# Side-chain replacements at an antibody interface with ribosomal protein uL6

The surface of large ribosomal subunit protein uL6 covered by the starting antibody Fv consisted mainly of one face of a helix and a neighbouring stretch of loop and strand. VH lay along the helix, while VL covered the loop and strand and reached the hydrophobic side chains between them and the helix. All structures and outcomes described here were predicted by computation, and none was measured in an experiment.

Target sequence: MAYKASSIIRGMIEGVTNGFIKELNIVGVGYKAAVAGKNLNLALGFSHPVNLPIPTGITVETPKPTIIIIKGIDKEQVGQFAALIRSYKMPEPYLGKGILYKDEKIIRKAGKAAGK

Starting design: VH: QVQLQQSGPELVRPGASVKMSCKASGYTFTDYFMHWVKQRPGQALEWIGMILTGESTPTLNQKFRGKATLNVDKSSNTAYMQLSSLTSEDSAVYYCARRGPGLKYWGQGTTLTVSS VL: DIQMTQSPASLSASVGETVTITCRASENVYNLLTWYQQKQGKSPQLLVYNADNLAEGVPSRFSGSGSGTQFSLKINSLQPEDFGGYFCQHNYFTSSTFGGGTKLEVK

A model of the two together, with the target as the first chain:
Amino acid sequence: MAYKASSIIRGMIEGVTNGFIKELNIVGVGYKAAVAGKNLNLALGFSHPVNLPIPTGITVETPKPTIIIIKGIDKEQVGQFAALIRSYKMPEPYLGKGILYKDEKIIRKAGKAAGK
Amino acid sequence: QVQLQQSGPELVRPGASVKMSCKASGYTFTDYFMHWVKQRPGQALEWIGMILTGESTPTLNQKFRGKATLNVDKSSNTAYMQLSSLTSEDSAVYYCARRGPGLKYWGQGTTLTVSS
Amino acid sequence: DIQMTQSPASLSASVGETVTITCRASENVYNLLTWYQQKQGKSPQLLVYNADNLAEGVPSRFSGSGSGTQFSLKINSLQPEDFGGYFCQHNYFTSSTFGGGTKLEVK
């Protein structure tokens, strides 16, 4: 009990002090994100935008329509929410479109005509 | 091409435990949630839980707390589910599925029979 | 947690008919609703995601609609291969729920 409680408290202190951040980039013509109130709206070529409620403990910023910054004090929660957002438009190797983690590389195929 | 290959059928006695696997190929395993779903014969699908494979962070349906344990082995691109304290109610087909904008890729299912 | 009430539980129809299956959420799920088809003895297959977007390879006779708490799957001009099971699912963040399913049978 005491050990578990101490570990939980330490994690909270580290989160407040350092913060946990995940950054996502959106690649694709017409694809964009915006924060509207307590929701993150994603325009990803679907018939309607995807409207994602932002969970308690998470702050989302969209400094550009193609950049999503997810912040919070709970590392696992931040990671899970970032992965959830990405799941709505996985990167496609052929066209390179999608939602990517900041450091993610897209392997693009040159296509038949490129033949290099 | 995304493929999920599940382990073979299991026949076990009540009270035992069983561990089944879901081997993934054709994508970056650590970037996606893996979901687990139960289906008893002639019945509806039942969500067991999911695991964010890169962080090994499971989330379980409350109904399966204490029954199911989700794990991954990143080096072999394999997700695992262990079911404990088996009863006849656990006899079912169990699926793994990878999330996209829905559960697009499904394993073939693992049949579990719990019989005295 | 969010409950998904799917109706009807079973439905008999003839080839060429148009049928509608509904799914109701116990609270607002926006457009975060998915439809699956499951043939007997097979894994489920994704039909519609985000309420109204057809998955790749799904025939245009399928369509999804709805938002909030009320959703529908419509199948125009039923074909023999359309008979089987249909399920809705809400899946968001740390929560997921399937509807009870609909068995679509040939009359």

Numbering is sequential along each chain, and residues without a VH or VL prefix belong to the target. Each mutant was built on, and compared with, the best design up to that point, called the template.

## The target strand and helix face

The first mutant carried VL N31D in CDR-L1, where the asparagine had hydrogen-bonded to the backbone of target Pro49. It ranked far worse than the starting design, which remained the template. No reliable bound arrangement emerged. Aspartate lacks the amide donor of asparagine, so it may have left a negative charge facing a backbone carbonyl.

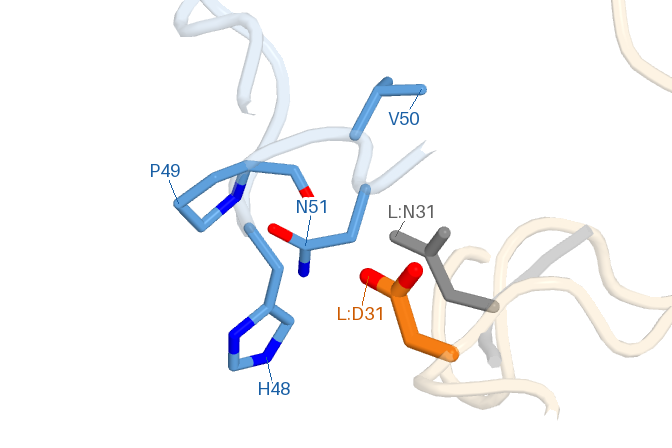
VL N31D beside target His48, Pro49, Val50 and Asn51, with the old side chain in gray, the new one in orange and target residues in blue. Here and below, any dashes link polar atoms that lie close in one sampled model; the text follows the consensus of the predictions, so the two can differ.

VH T57Y and VL L32Q were introduced together. The threonine had rested against target Glu76 and Gln80, and the leucine against target Leu52 and Tyr88. The modelled interface deteriorated sharply, and neither replacement was kept. The Fv could not be placed with confidence. Crowding by tyrosine or a polar amide in a hydrophobic patch could each have been responsible.

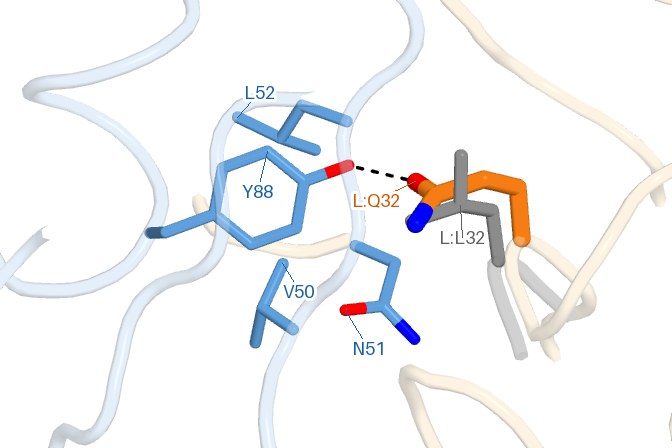
VL L32Q with target Val50, Asn51, Leu52 and Tyr88.

The next mutant combined VH F33L with VH T57S. The phenylalanine had covered target Gln80, Ala83 and Leu84, along the helix from the threonine's contacts with Glu76 and Gln80. This pair ranked better and became the template. VH Leu33 retained Ala83 and Leu84, while VH Ser57 stayed against Glu76 and formed backbone and side-chain hydrogen bonds to Gln80. Elsewhere, VH Leu52 reached Gly79 and VH Glu55 formed a salt bridge with Lys22, although hydrogen bonds from VH Arg99 to Ser87 and from VL Asn53 to the Ser47 backbone disappeared. Smaller side chains may have let VH settle against the helix, but neither replacement could be credited alone.

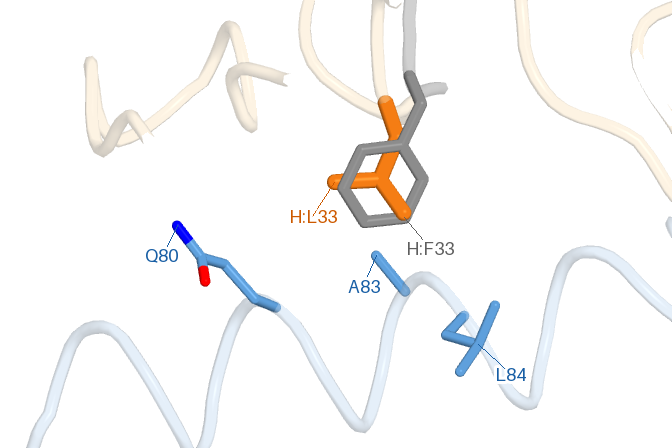
VH F33L with target Gln80, Ala83 and Leu84.

VH L52I altered the CDR-H2 leucine lying across target Gly79, Gln80 and Ala83. The replacement was predicted to be highly damaging and was discarded. There was no dependable complex to inspect. Glycine and alanine leave a helix surface flat and closely approachable, and moving the branch of the side chain nearer the backbone may have spoiled a snug fit there.

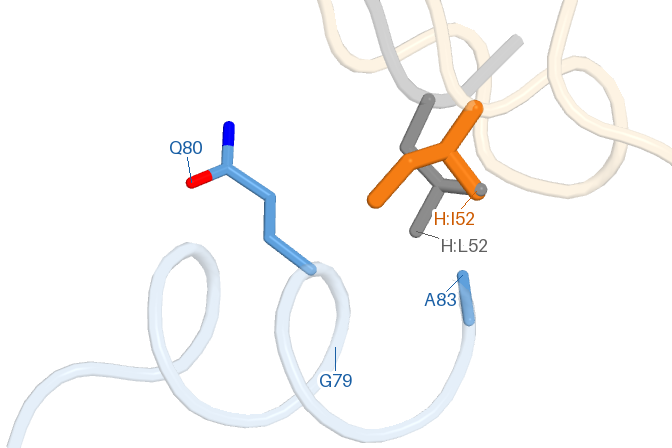
VH L52I with target Gly79, Gln80 and Ala83.

VH L33M exchanged the leucine touching target Ala83 and Leu84 for a longer, unbranched residue. The mutant ranked far worse, so leucine stayed. Its binding mode was unresolved. Since both phenylalanine and leucine had supported an interface, hydrophobicity alone seemed insufficient, and the shape or flexibility of methionine may have been at fault.

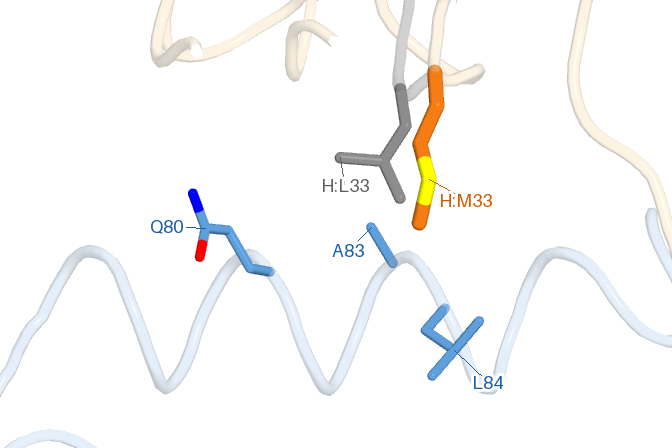
VH L33M with target Gln80, Ala83 and Leu84.

In VL L32Y, an aromatic ring replaced the leucine contacting target Leu52 and Tyr88. A large deterioration of the modelled interface followed, and the template was retained. The prediction did not settle on a credible complex. Tyrosine was plausibly too bulky or too polar for this space between strand and helix. The earlier glutamine mutant was consistent with a preference for leucine, though it had carried a second replacement.

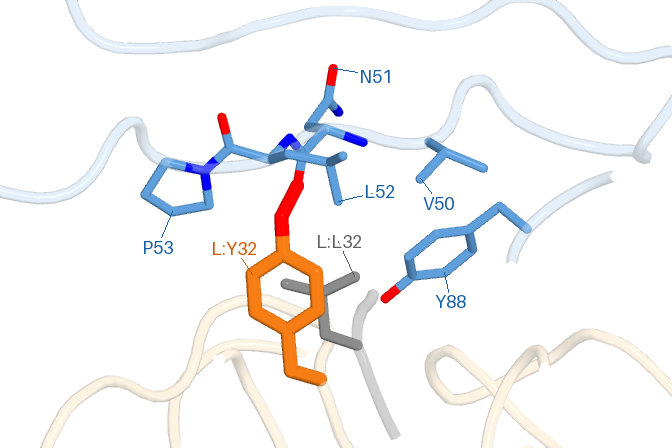
VL L32Y with target Val50, Asn51, Leu52, Pro53 and Tyr88.

## The Phe46 loop and the helix around Arg86

VL N53D placed a charge in CDR-L2, where the template's asparagine leaned on target Phe46. It was predicted to be advantageous and was carried forward. VL Asp53 lay against Ser47 and hydrogen-bonded to both its backbone and its side chain. A carboxylate can accept bonds from a backbone NH and a hydroxyl together, which probably explained why the exchange that was damaging at VL position 31 suited this site.

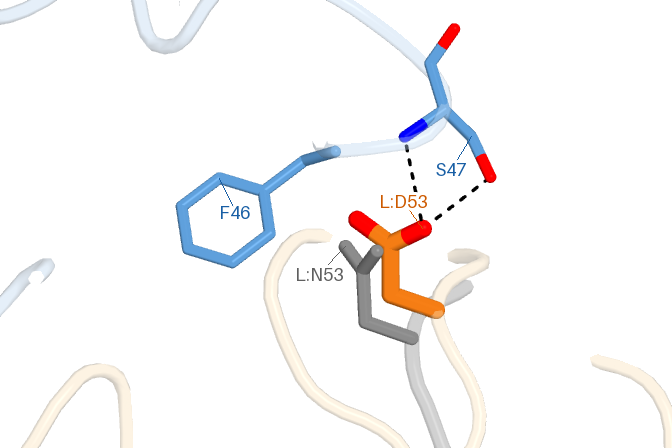
VL N53D with target Phe46 and Ser47.

VH F29S removed a CDR-H1 phenylalanine that had made no lasting contact with the target. The modelled interface improved, and serine entered the template. VH Ser29 hydrogen-bonded to Arg86. VH Asp31 gave up its packing and salt bridge with that arginine, but gained a hydrogen bond to Tyr101 and no longer sat near the like-charged Glu104. VH Arg99 also regained packing and a hydrogen bond with Ser87. The benefit may therefore have come from a rearranged loop as well as from the new hydroxyl.

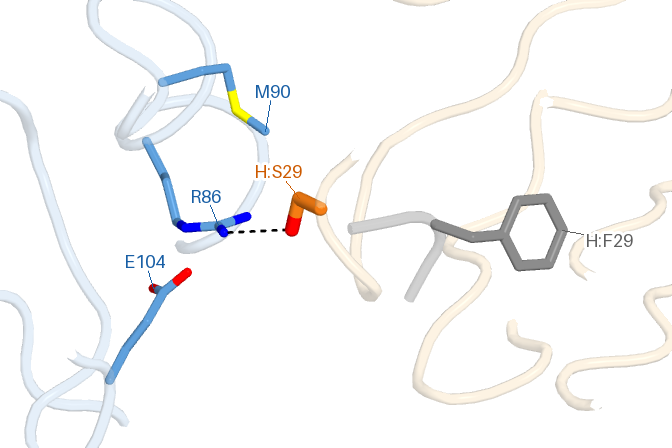
VH F29S with target Arg86, Met90 and Glu104, the old binder superimposed on the new pose.

VH L33N substituted an amide of similar size for the leucine on target Ala83 and Leu84. This was predicted to be very harmful and was not adopted. No trustworthy placement was obtained. These nonpolar target side chains offer an amide no hydrogen-bonding partner, so burying it was probably costly. Together with the methionine result, this suggested that the position needed both nonpolar character and a suitable shape.

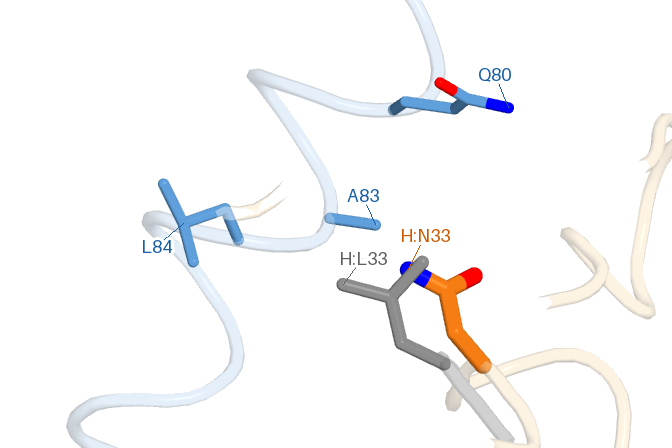
VH L33N with target Gln80, Ala83 and Leu84, the mutant superimposed on the earlier design's pose.

VH G100T added a side chain to the CDR-H3 glycine that had made a backbone hydrogen bond with target Ser87. The ranking scarcely moved, and glycine was retained. Threonine only grazed Ser87, suggesting that the bond was dispensable in this setting.

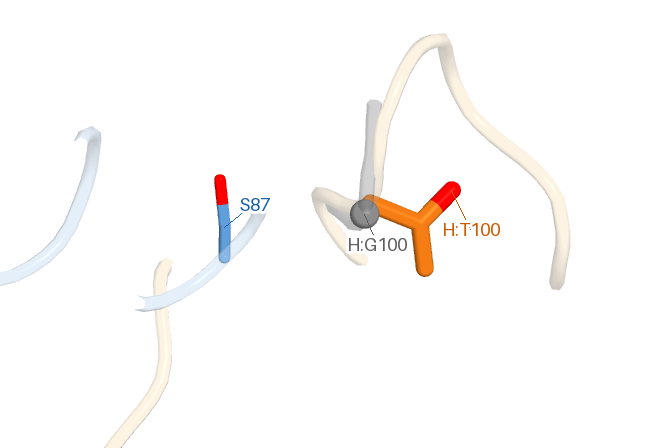
VH G100T with target Ser87.

VL Y49F deleted the hydroxyl of a framework tyrosine resting on target Phe46. The change was predicted to be harmless but brought no gain, leaving the template as it was. Phenylalanine kept the same contact, so the ring appeared to be the useful part of this residue.

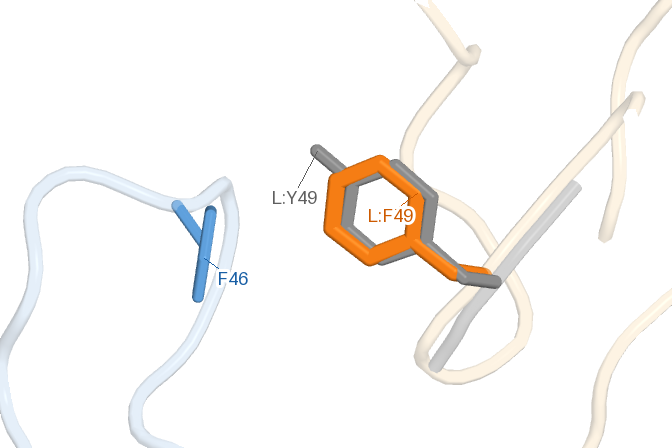
VL Y49F with target Phe46.

## The strand edge and the surroundings of Gln80 and His48

VL Y30D replaced the CDR-L1 tyrosine lying against target Pro53. The mutant ranked worse and was set aside. Aspartate instead touched and hydrogen-bonded to Asn51, and VH Pro58 gained a backbone hydrogen bond to Gln80. These additions apparently did not offset the cost of the replacement, perhaps that of drawing a charged group partly out of water.

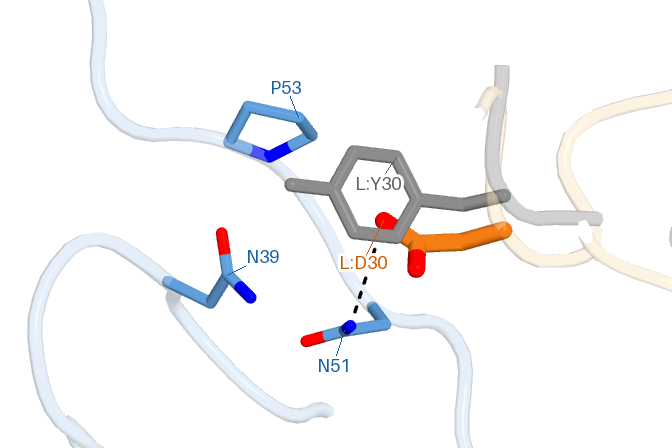
VL Y30D with target Asn39, Asn51 and Pro53.

VH T59S was paired with VH R99K. The threonine had hydrogen-bonded to target Gln80, while the arginine had lain against Leu84 and Ser87 and bonded to Ser87 and Tyr88. The pair was predicted to be tolerated, ranking level with the template without displacing it. Serine preserved the Gln80 bond, lysine kept only the bond to Ser87, and VH Pro58 added a backbone bond to Gln80. Either the lost arginine contacts mattered little or other changes compensated for them.

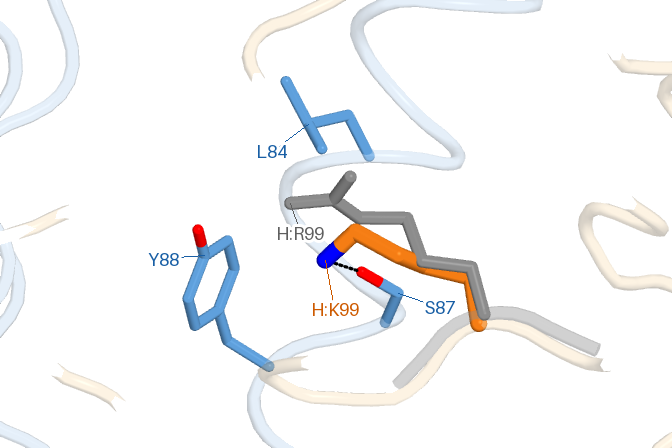
VH R99K with target Leu84, Ser87 and Tyr88.

VL Y30N put a neutral amide in place of the tyrosine on target Pro53. The modelled interface neither improved nor deteriorated appreciably, and tyrosine stayed. Asparagine contacted Asn51 and hydrogen-bonded to its backbone. Because the ring could be given up here, the aspartate result more likely reflected its charge or its lack of a hydrogen-bond donor.

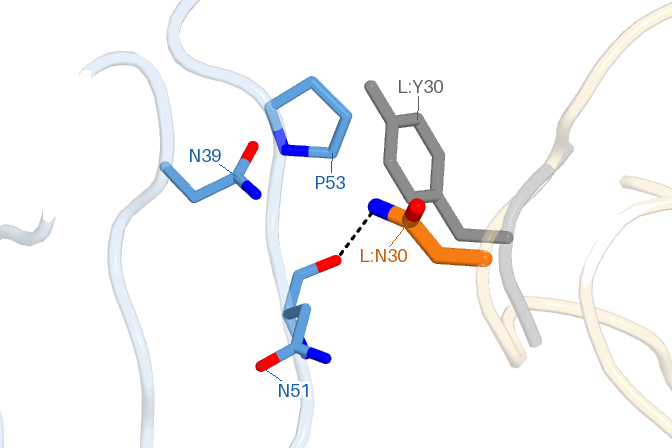
VL Y30N with target Asn39, Asn51 and Pro53.

VL F93Y added a hydroxyl to the CDR-L3 ring nestled among target Pro55, Gln77, Gln80, Phe81 and Leu84. It ranked about the same and was not carried forward. Tyrosine held these contacts except Gln77, and VL Tyr30 reached Asn39. Meanwhile VH Arg99 lost its hold on Ser87, and VL Tyr92 parted from target Leu52. The largely preserved aromatic packing probably accounted for the neutral result.

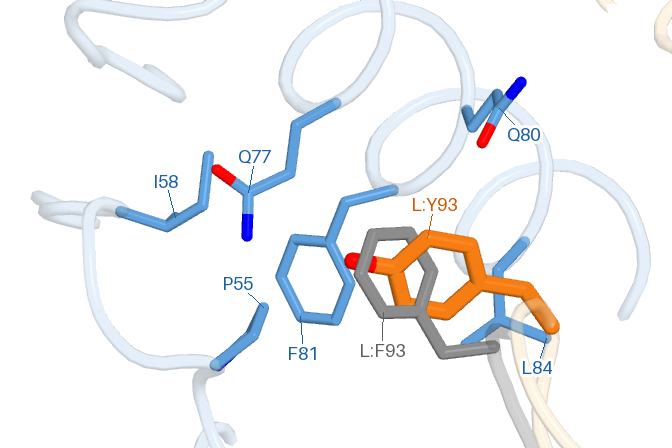
VL F93Y with target Pro55, Ile58, Gln77, Gln80, Phe81 and Leu84.

VL D52S shortened the CDR-L2 aspartate that had hydrogen-bonded to target His48. Its predicted effect was neutral, and the template stood. Serine made only glancing contact with Ser47 and His48, implying that the histidine bond contributed little.

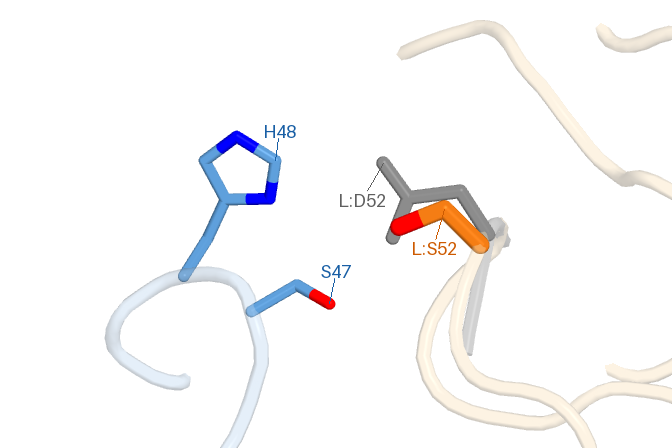
VL D52S with target Ser47 and His48.

## The whole interface

The best design carried VH F29S, VH F33L, VH T57S and VL N53D. It ranked far better than the starting Fv, and its interface was predicted with confidence.

Final design: VH: QVQLQQSGPELVRPGASVKMSCKASGYTSTDYLMHWVKQRPGQALEWIGMILTGESSPTLNQKFRGKATLNVDKSSNTAYMQLSSLTSEDSAVYYCARRGPGLKYWGQGTTLTVSS VL: DIQMTQSPASLSASVGETVTITCRASENVYNLLTWYQQKQGKSPQLLVYNADDLAEGVPSRFSGSGSGTQFSLKINSLQPEDFGGYFCQHNYFTSSTFGGGTKLEVK

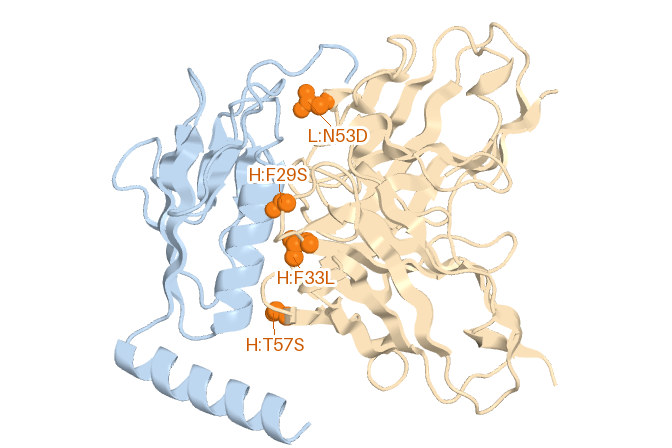
The final complex, with the target in pale blue, the binder in pale orange and side chains that differ from the start as orange spheres.

The predictions favored a closely fitted hydrophobic centre. VH Leu33 and VH Leu52 covered the helix around Ala83, VL Leu32 met target Leu52, and the rings of VL Tyr92 and VL Phe93 lay over Phe81 and Leu84, although VL Tyr92 was never varied. Around this centre they favored short polar side chains with specific partners: VL Asp53 for Ser47, VH Ser29 for Arg86, and VH Ser57 for Gln80, the last introduced only together with VH Leu33. VL positions 49, 52 and 93 and VH positions 59, 99 and 100 accepted the replacements tried without gain.

The changes to avoid, by the same predictions, were isoleucine at VH position 52, methionine or asparagine at VH position 33, tyrosine and possibly glutamine at VL position 32, and aspartate at VL positions 30 and 31. Even conservative changes of shape could disrupt the central leucine sites, and an added negative charge helped only where the Ser47 loop offered it both backbone and side-chain hydrogen bonds.